The target is an AsnC family transcriptional regulator.

Target sequence: MVRAYVLITATAGKALEVVERLRSSPGVIHADAITGEYDVIAEVEAEDIAGIGRLVVERVQSNGVLKTITCLAVQ

Starting nanobody, numbered sequentially along its chain: EVQLVESGGGLVQPGGSLTLSCAASGFTFSDYLMAWYRQAPGKKRELVAYINTRGSTYYMKSVKGRFTISRDNAKNSVYLQMNSLRAEDTAVYYCAAFDLNLGLEYWGQGTLVTVSS

Folding the sequences together gives this model.
Amino acid sequence: MVRAYVLITATAGKALEVVERLRSSPGVIHADAITGEYDVIAEVEAEDIAGIGRLVVERVQSNGVLKTITCLAVQ
Amino acid sequence: EVQLVESGGGLVQPGGSLTLSCAASGFTFSDYLMAWYRQAPGKKRELVAYINTRGSTYYMKSVKGRFTISRDNAKNSVYLQMNSLRAEDTAVYYCAAFDLNLGLEYWGQGTLVTVSS
């Protein structure tokens, strides 16, 4: 399994909606609304690096998400 | 057209060393996570090492301390220095490139490494 953290910029007013959707999505371990430069952080997992990319595009980058940055977890 | 071309594979004795190279073209190299995978006969392809866009690296447990991944963004190339080679390192080694935000992946053709007496 490969784990990653995704930093998310949400559409204005949509951060909690994004968090709720992500918390119910397969492959998303954890998601929180956060303060600072980004609005949501998610911890995700997949079988391999390509699977992380697909999960981000298919499940994270949906309505309410403007931008993502994906950081693979080392270890 | 995207291309990843591996080179540097060959036959080497146990304890020996090889350097694999992967030359990339057709995409903005500095924006991609670069990785080496390997596949031994009858086994699933496995991640060996990666290096992200900022230079942070990961190694599978069995190669950590023996293998070093590096990248040269000016040459659009990624390298795998393999030291202290063992018979279990015998495999076809593949270069791969990932854009995790666009869900893009590219693969090379592979280069064979054989570690044998």

Every structure and binding outcome here is computed, and none comes from a measurement.

## Step 1: S56R+G103A

Is S56R+G103A a neutral change as far as binding goes?

Prediction: No, it's detrimental. The binder's Ser56, in CDR2, has no steady contact, while Gly103, in CDR3, grazes the target's helix at Gly53 and Val57. The variant cannot be placed reliably on the target. An added methyl group may crowd the helix, though the arginine could also be responsible. The starting design remains the incumbent.

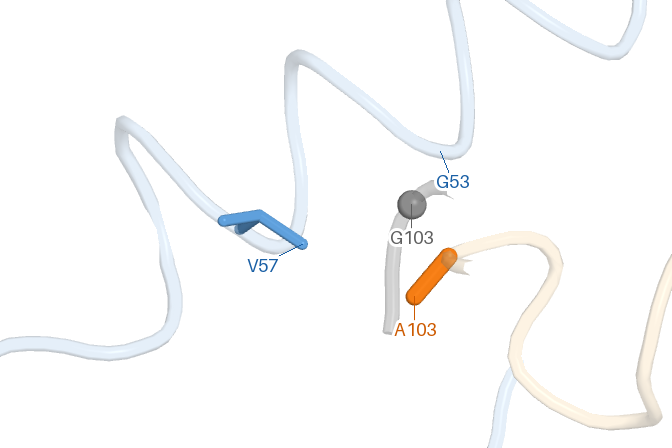
G103A beside target Gly53 and Val57, with the old side chain gray, the new one orange and target residues blue. Here and below, any dashes link polar atoms that lie close in one sampled model; the text follows the consensus of the predictions, so the two can differ.

## Step 2: Y50F+Y58N

What's the verdict on Y50F+Y58N?

Prediction: Favourable, with improved binding. In CDR2, Phe50 keeps tyrosine's packing against target Ile49 and Leu72 and adds Val74. Asn58 replaces a residue with no steady contact, touching target Val74 and hydrogen-bonding to the Gln75 backbone. The binder's Leu33 also reaches target Ile49. Shedding a hydroxyl plausibly suits this hydrophobic patch, but either substitution could carry the gain. Both enter the incumbent.

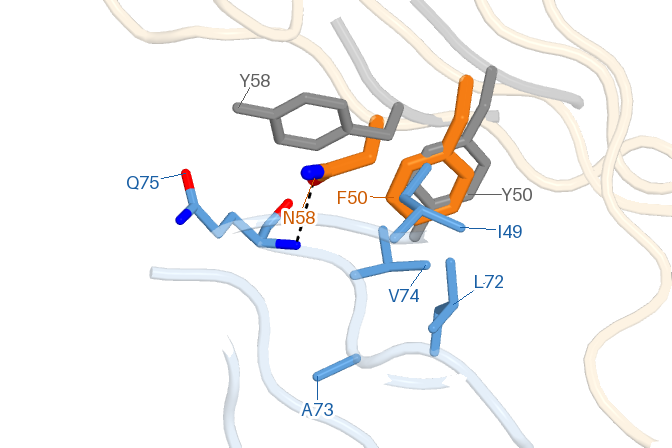
Y50F+Y58N with target Ile49, Leu72, Val74 and Gln75.

## Step 3: F50M+G103T

Which label fits F50M+G103T: beneficial, detrimental or neutral?

Prediction: Detrimental, and severely so. A flexible chain replaces the ring lying against target Ile49, Leu72 and Val74, and a branched residue replaces the glycine beside the target's helix. No dependable binding arrangement emerges, so poorer packing and crowding are only possible explanations. The incumbent stays.

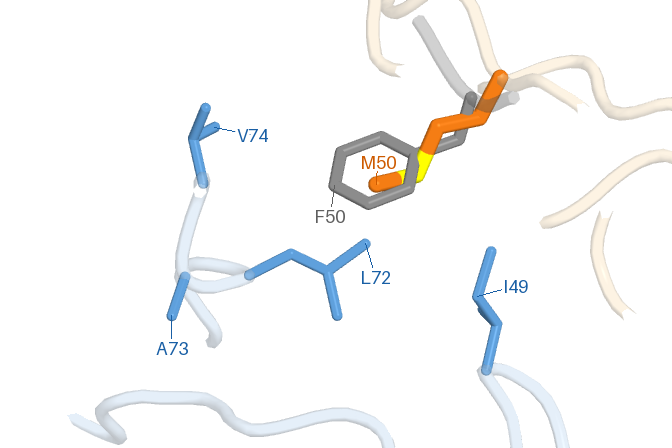
F50M with target Ile49, Leu72, Ala73 and Val74.

## Step 4: L33N+L100W

What is your best estimate: does L33N+L100W strengthen, weaken or preserve binding?

Prediction: Weakens it greatly, by this estimate. Leu33 in CDR1 and Leu100 in CDR3 both rest against target Ile49 and Leu72, and Leu100 also meets Thr70. How the variant sits is uncertain. Asparagine may be too polar for this cluster, or tryptophan too bulky. Both leucines are retained.

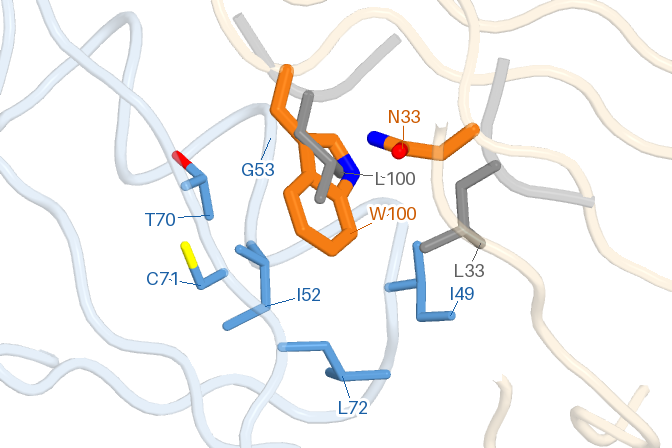
L33N+L100W with target Ile49, Ile52, Thr70 and Leu72.

## Step 5: N58Y+N101T

Is the interaction likely to be reinforced by N58Y+N101T?

Prediction: No, likely left much as is. Tyr58 still touches target Val74 but loses the bond to Gln75. In CDR3, Thr101 keeps a backbone hydrogen bond to target Gln61 while giving up asparagine's bonds to Thr68. The contacts do not explain why these losses cost so little. Neither substitution is carried forward.

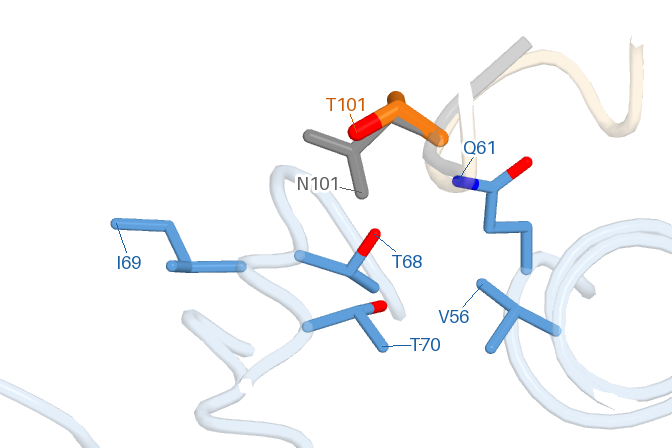
N101T with target Gln61, Thr68, Ile69 and Thr70.

## Step 6: F50I+G103S

Does the nanobody bind the target better with F50I+G103S?

Prediction: No, far worse. Isoleucine is hydrophobic but may not span target Ile49, Leu72 and Val74 as the ring does, and serine adds a side chain near target Gly53 and Val57. The modelled complex is too uncertain to supply new contacts, and either substitution could be at fault. The incumbent holds.

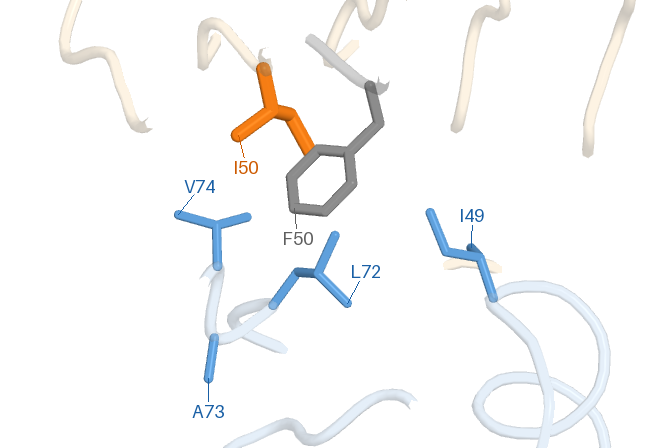
F50I near target Ile49, Leu72, Ala73 and Val74.

## Step 7: N101F

Is N101F neutral for binding?

Prediction: No, it's beneficial. Phe101 loses asparagine's hydrogen bonds to target Thr68, keeps the backbone bond to Gln61, and settles against both residues. Polar side chains have carbon surfaces too, and covering them with a ring apparently outweighs the lost bonds. Phe101 joins the incumbent.

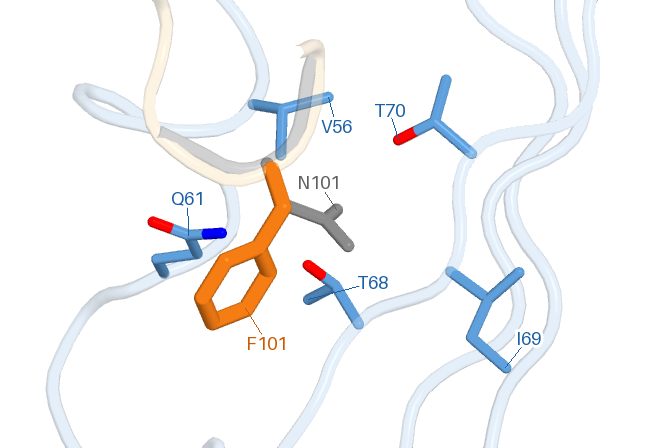
N101F beside target Gln61, Thr68, Ile69 and Thr70.

## Step 8: F101D+L102R

What's the verdict on F101D+L102R?

Prediction: Highly favourable, with much stronger binding. Asp101 retains the backbone bond to target Gln61, hydrogen-bonds to Thr68, Thr70 and the Thr70 backbone, and fits closely along Thr68, Ile69 and Thr70. A short carboxylate is well suited to accepting bonds from this strand's hydroxyls and backbone amide.

The binder's Arg102, like the leucine before it, only brushes target Val57. The contacts therefore point toward aspartate, although this step alone cannot divide the credit. The pair is adopted into the incumbent.

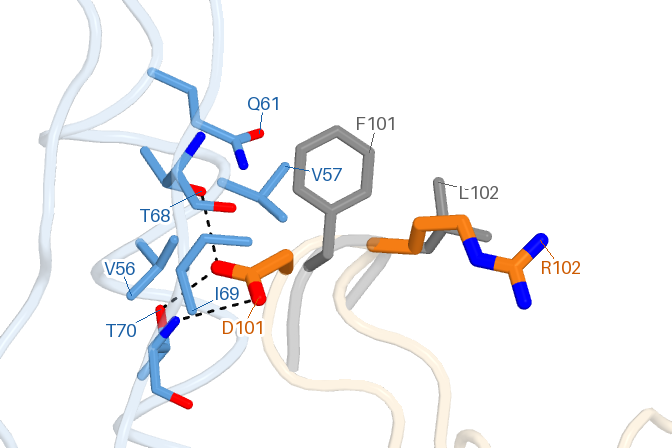
F101D+L102R with target Val57, Gln61, Thr68, Ile69 and Thr70.

## Step 9: E105V

Would you call E105V beneficial, detrimental or neutral?

Prediction: Neutral. Glu105, in CDR3, makes only glancing contact with target Ala50 and Arg54, and valine makes no lasting contact. Despite the opposite charge nearby, the glutamate seems to contribute little. The incumbent keeps Glu105.

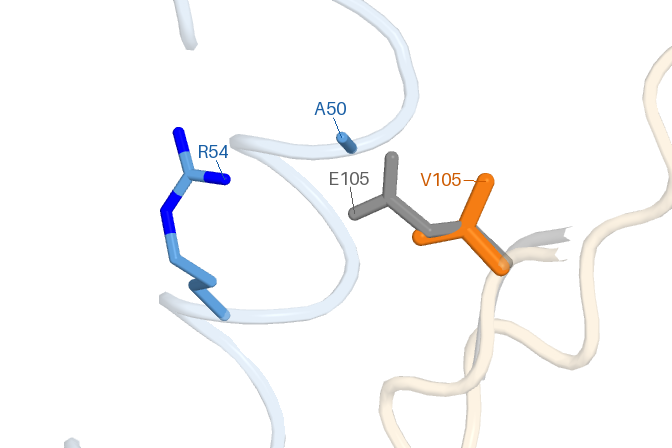
E105V beside target Ala50 and Arg54.

## Step 10: D101T

By your best estimate, does D101T strengthen, weaken or preserve binding?

Prediction: Weakens it sharply, by this estimate. Thr101 holds only the backbone bond to target Gln61, losing the hydrogen bonds and packing along Thr68 to Thr70. This single substitution isolates the value of Asp101, which stays. Threonine's hydroxyl presumably cannot match the reach and paired acceptor oxygens of a carboxylate.

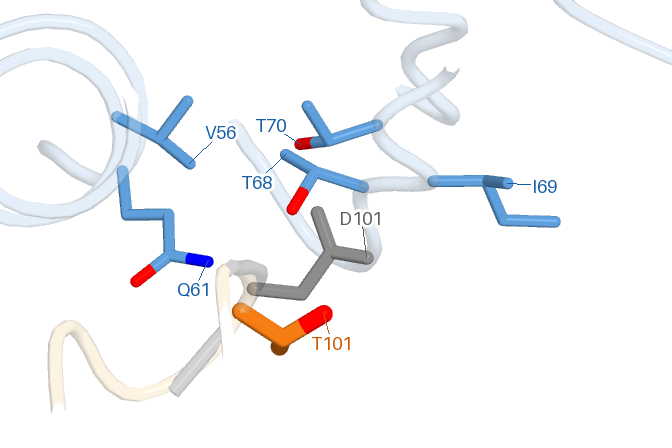
D101T with target Gln61, Thr68, Ile69 and Thr70.

## Step 11: F50Y+R54L

Is F50Y+R54L likely to reinforce the interaction?

Prediction: No, likely to undermine it. Tyr50 stays against target Ile49 and Leu72 and gains a hydrogen bond to the Ala73 backbone, but loses Val74. The binder's position 54, in CDR2, has no steady contact as arginine or leucine. The new bond may not repay the lost packing and the cost of taking a hydroxyl out of water, though an indirect effect of R54L remains possible. Both are dropped.

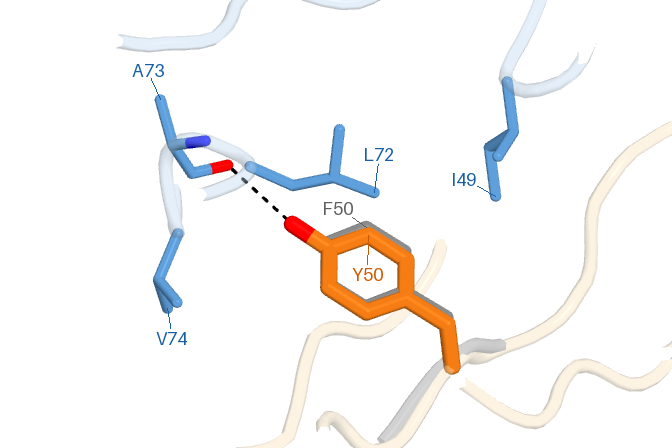
F50Y beside target Ile49, Leu72, Ala73 and Val74.

## Step 12: D101M

Does the nanobody bind better with D101M?

Prediction: No, much worse. Met101 preserves the backbone bond to target Gln61 but none of aspartate's contacts with the strand, probably because its flexible thioether is a poor partner for hydroxyls. A salt bridge appears between binder Glu105 and target Arg54 without making up the loss. The incumbent stands.

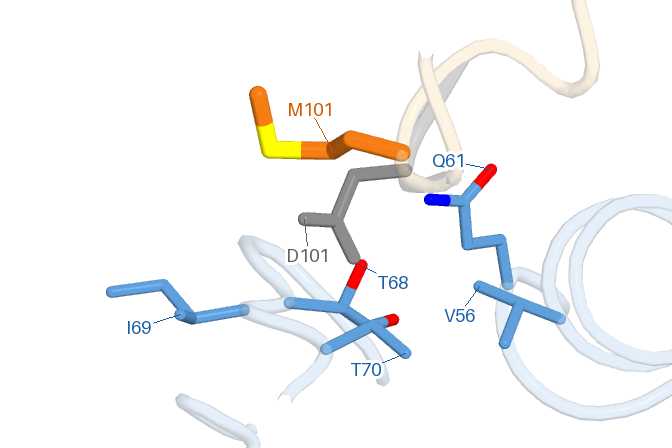
D101M near target Gln61, Thr68, Ile69 and Thr70.

## Step 13: L33F+R102S

As far as binding goes, is L33F+R102S a neutral change?

Prediction: No, it's strongly detrimental. Phe33 keeps leucine's contact with target Leu72 but loses Ile49, while Ser102 skims target Val57 much as arginine does. The rigid ring may fit the hydrophobic cluster poorly, or arginine may matter in a way the contacts do not show. Neither substitution is kept.

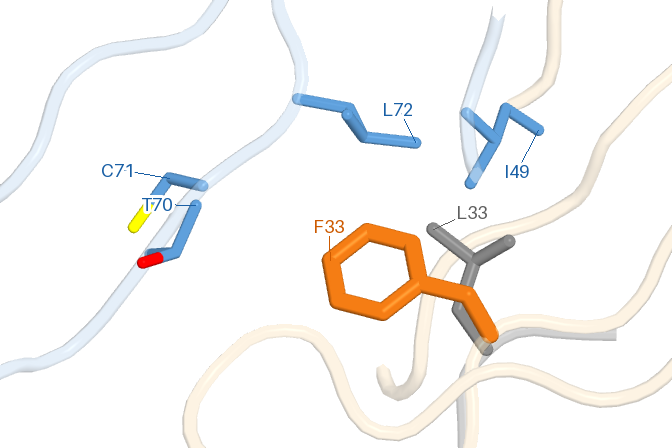
L33F with target Ile49, Thr70, Cys71 and Leu72.

## Step 14: F98G

What's the verdict on F98G?

Prediction: Unfavourable, with far weaker binding. Phe98, in CDR3, covers Ile49 and Ala50 on the target's helix, and glycine leaves no steady contact there. The binder's Leu100 picks up target Gly53, which does not compensate. Removing the ring probably uncovers hydrophobic surface and may loosen the loop. Phe98 stays.

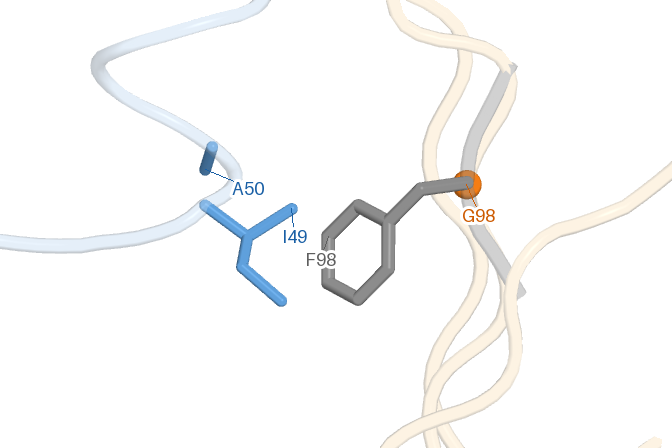
F98G beside target Ile49 and Ala50.

## Step 15: L33A+F50V

Which would you choose for L33A+F50V: beneficial, detrimental or neutral?

Prediction: Detrimental, by a wide margin. Ala33 loses both target Ile49 and Leu72, and Val50 keeps Ile49 but no longer reaches Leu72 or Val74. Binder Asn58 also loses its bond to the target's Gln75 backbone, while binder Leu100 gains contact with Gly53. Shrinking both side chains likely hollows out the hydrophobic cluster. The incumbent is unchanged.

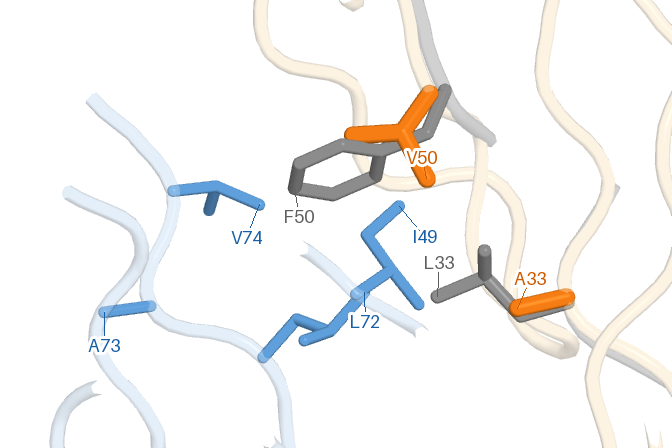
L33A+F50V with target Ile49, Leu72, Ala73 and Val74.

## Step 16: N58Y+D101N

Would you estimate that N58Y+D101N strengthens, weakens or preserves binding?

Prediction: Weakens it greatly, by this estimate. Tyr58 loses the bond to target Gln75 and scarcely reaches Val74. Asn101 still hydrogen-bonds to target Gln61, Thr68 and Thr70, but its bond to the strand's backbone moves from Thr70 to Thr68, and the close packing disappears. A neutral amide, with a donor in place of an acceptor, may be a poor stand-in for the carboxylate, though Tyr58 could share the blame. Neither is retained.

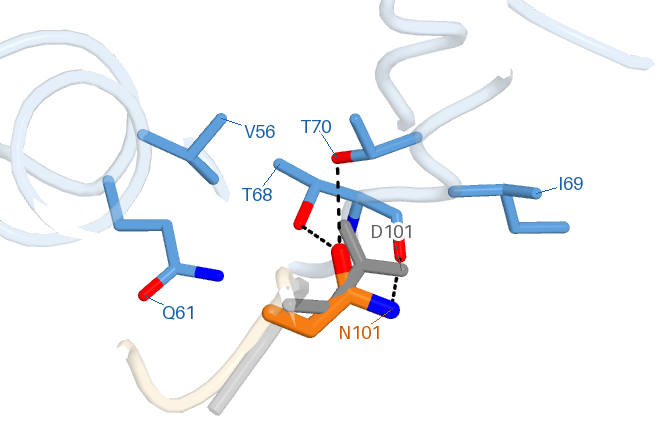
D101N beside target Gln61, Thr68, Ile69 and Thr70.

## Step 17: F98I+D101K

Is the interaction with the target likely to be reinforced by F98I+D101K?

Prediction: No, likely undermined, and badly. Ile98 maintains the contacts with target Ile49 and Ala50, whereas Lys101 keeps only the backbone bond to target Gln61. Binder Glu105 gains packing with target Ala50 and a salt bridge to target Arg54, without rescuing the design. The long, positive lysine's failure to engage the strand seems the likelier cause, but F98I is not tested alone. The incumbent remains.

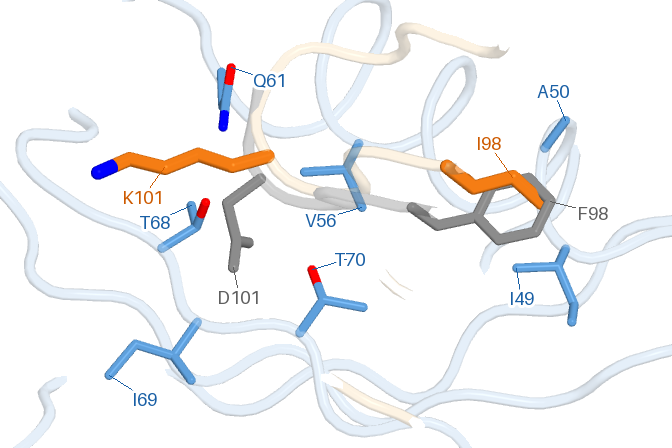
F98I+D101K with target Ile49, Ala50, Gln61, Thr68 and Thr70.

## What the predictions favour

The best design is the incumbent from step 8, carrying Y50F+Y58N+N101D+L102R relative to the start. Its interface is modelled with confidence, and it is predicted to bind far better than the starting nanobody.

Final sequence: EVQLVESGGGLVQPGGSLTLSCAASGFTFSDYLMAWYRQAPGKKRELVAFINTRGSTNYMKSVKGRFTISRDNAKNSVYLQMNSLRAEDTAVYYCAAFDLDRGLEYWGQGTLVTVSS

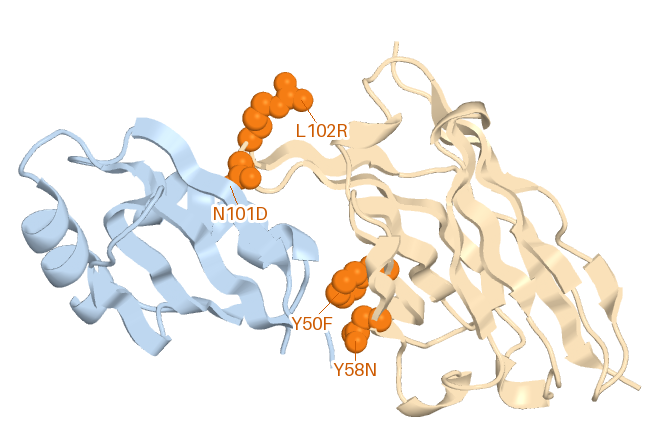
The whole final complex, with the target pale blue, the binder pale orange and the side chains that differ from the start as orange spheres.

The predictions favour a closely fitted hydrophobic cover over target Ile49, Leu72 and their neighbours. The binder supplies it with leucines at 33, 47 and 100 and phenylalanines at 50 and 98. Only Phe98 is tested alone, and framework Leu47 is never varied, but every variant that replaces one of the others fares worse. At the edge, binder Asn58 offers a small polar side chain to the target's Gln75 backbone, though its separate worth is uncertain.

Against the target's strand from Thr68 to Thr70, the clearest preference is aspartate at binder position 101, which combines hydrogen bonds with close packing. The backbone bond to target Gln61 survives every substitution there, so the difference appears to lie in how the side chain meets the strand. Arg102 accompanies the aspartate with no established role, and position 105 tolerates valine.

The predictions argue against trading Asp101 for threonine or methionine and, less directly, for asparagine or lysine. They also discourage shrinking, enlarging or adding polarity to the hydrophobic cluster. Glycine remains the safest choice at binder position 103, beside the target's helix, since every replacement, always paired with another substitution, leaves the complex without a reliable predicted arrangement.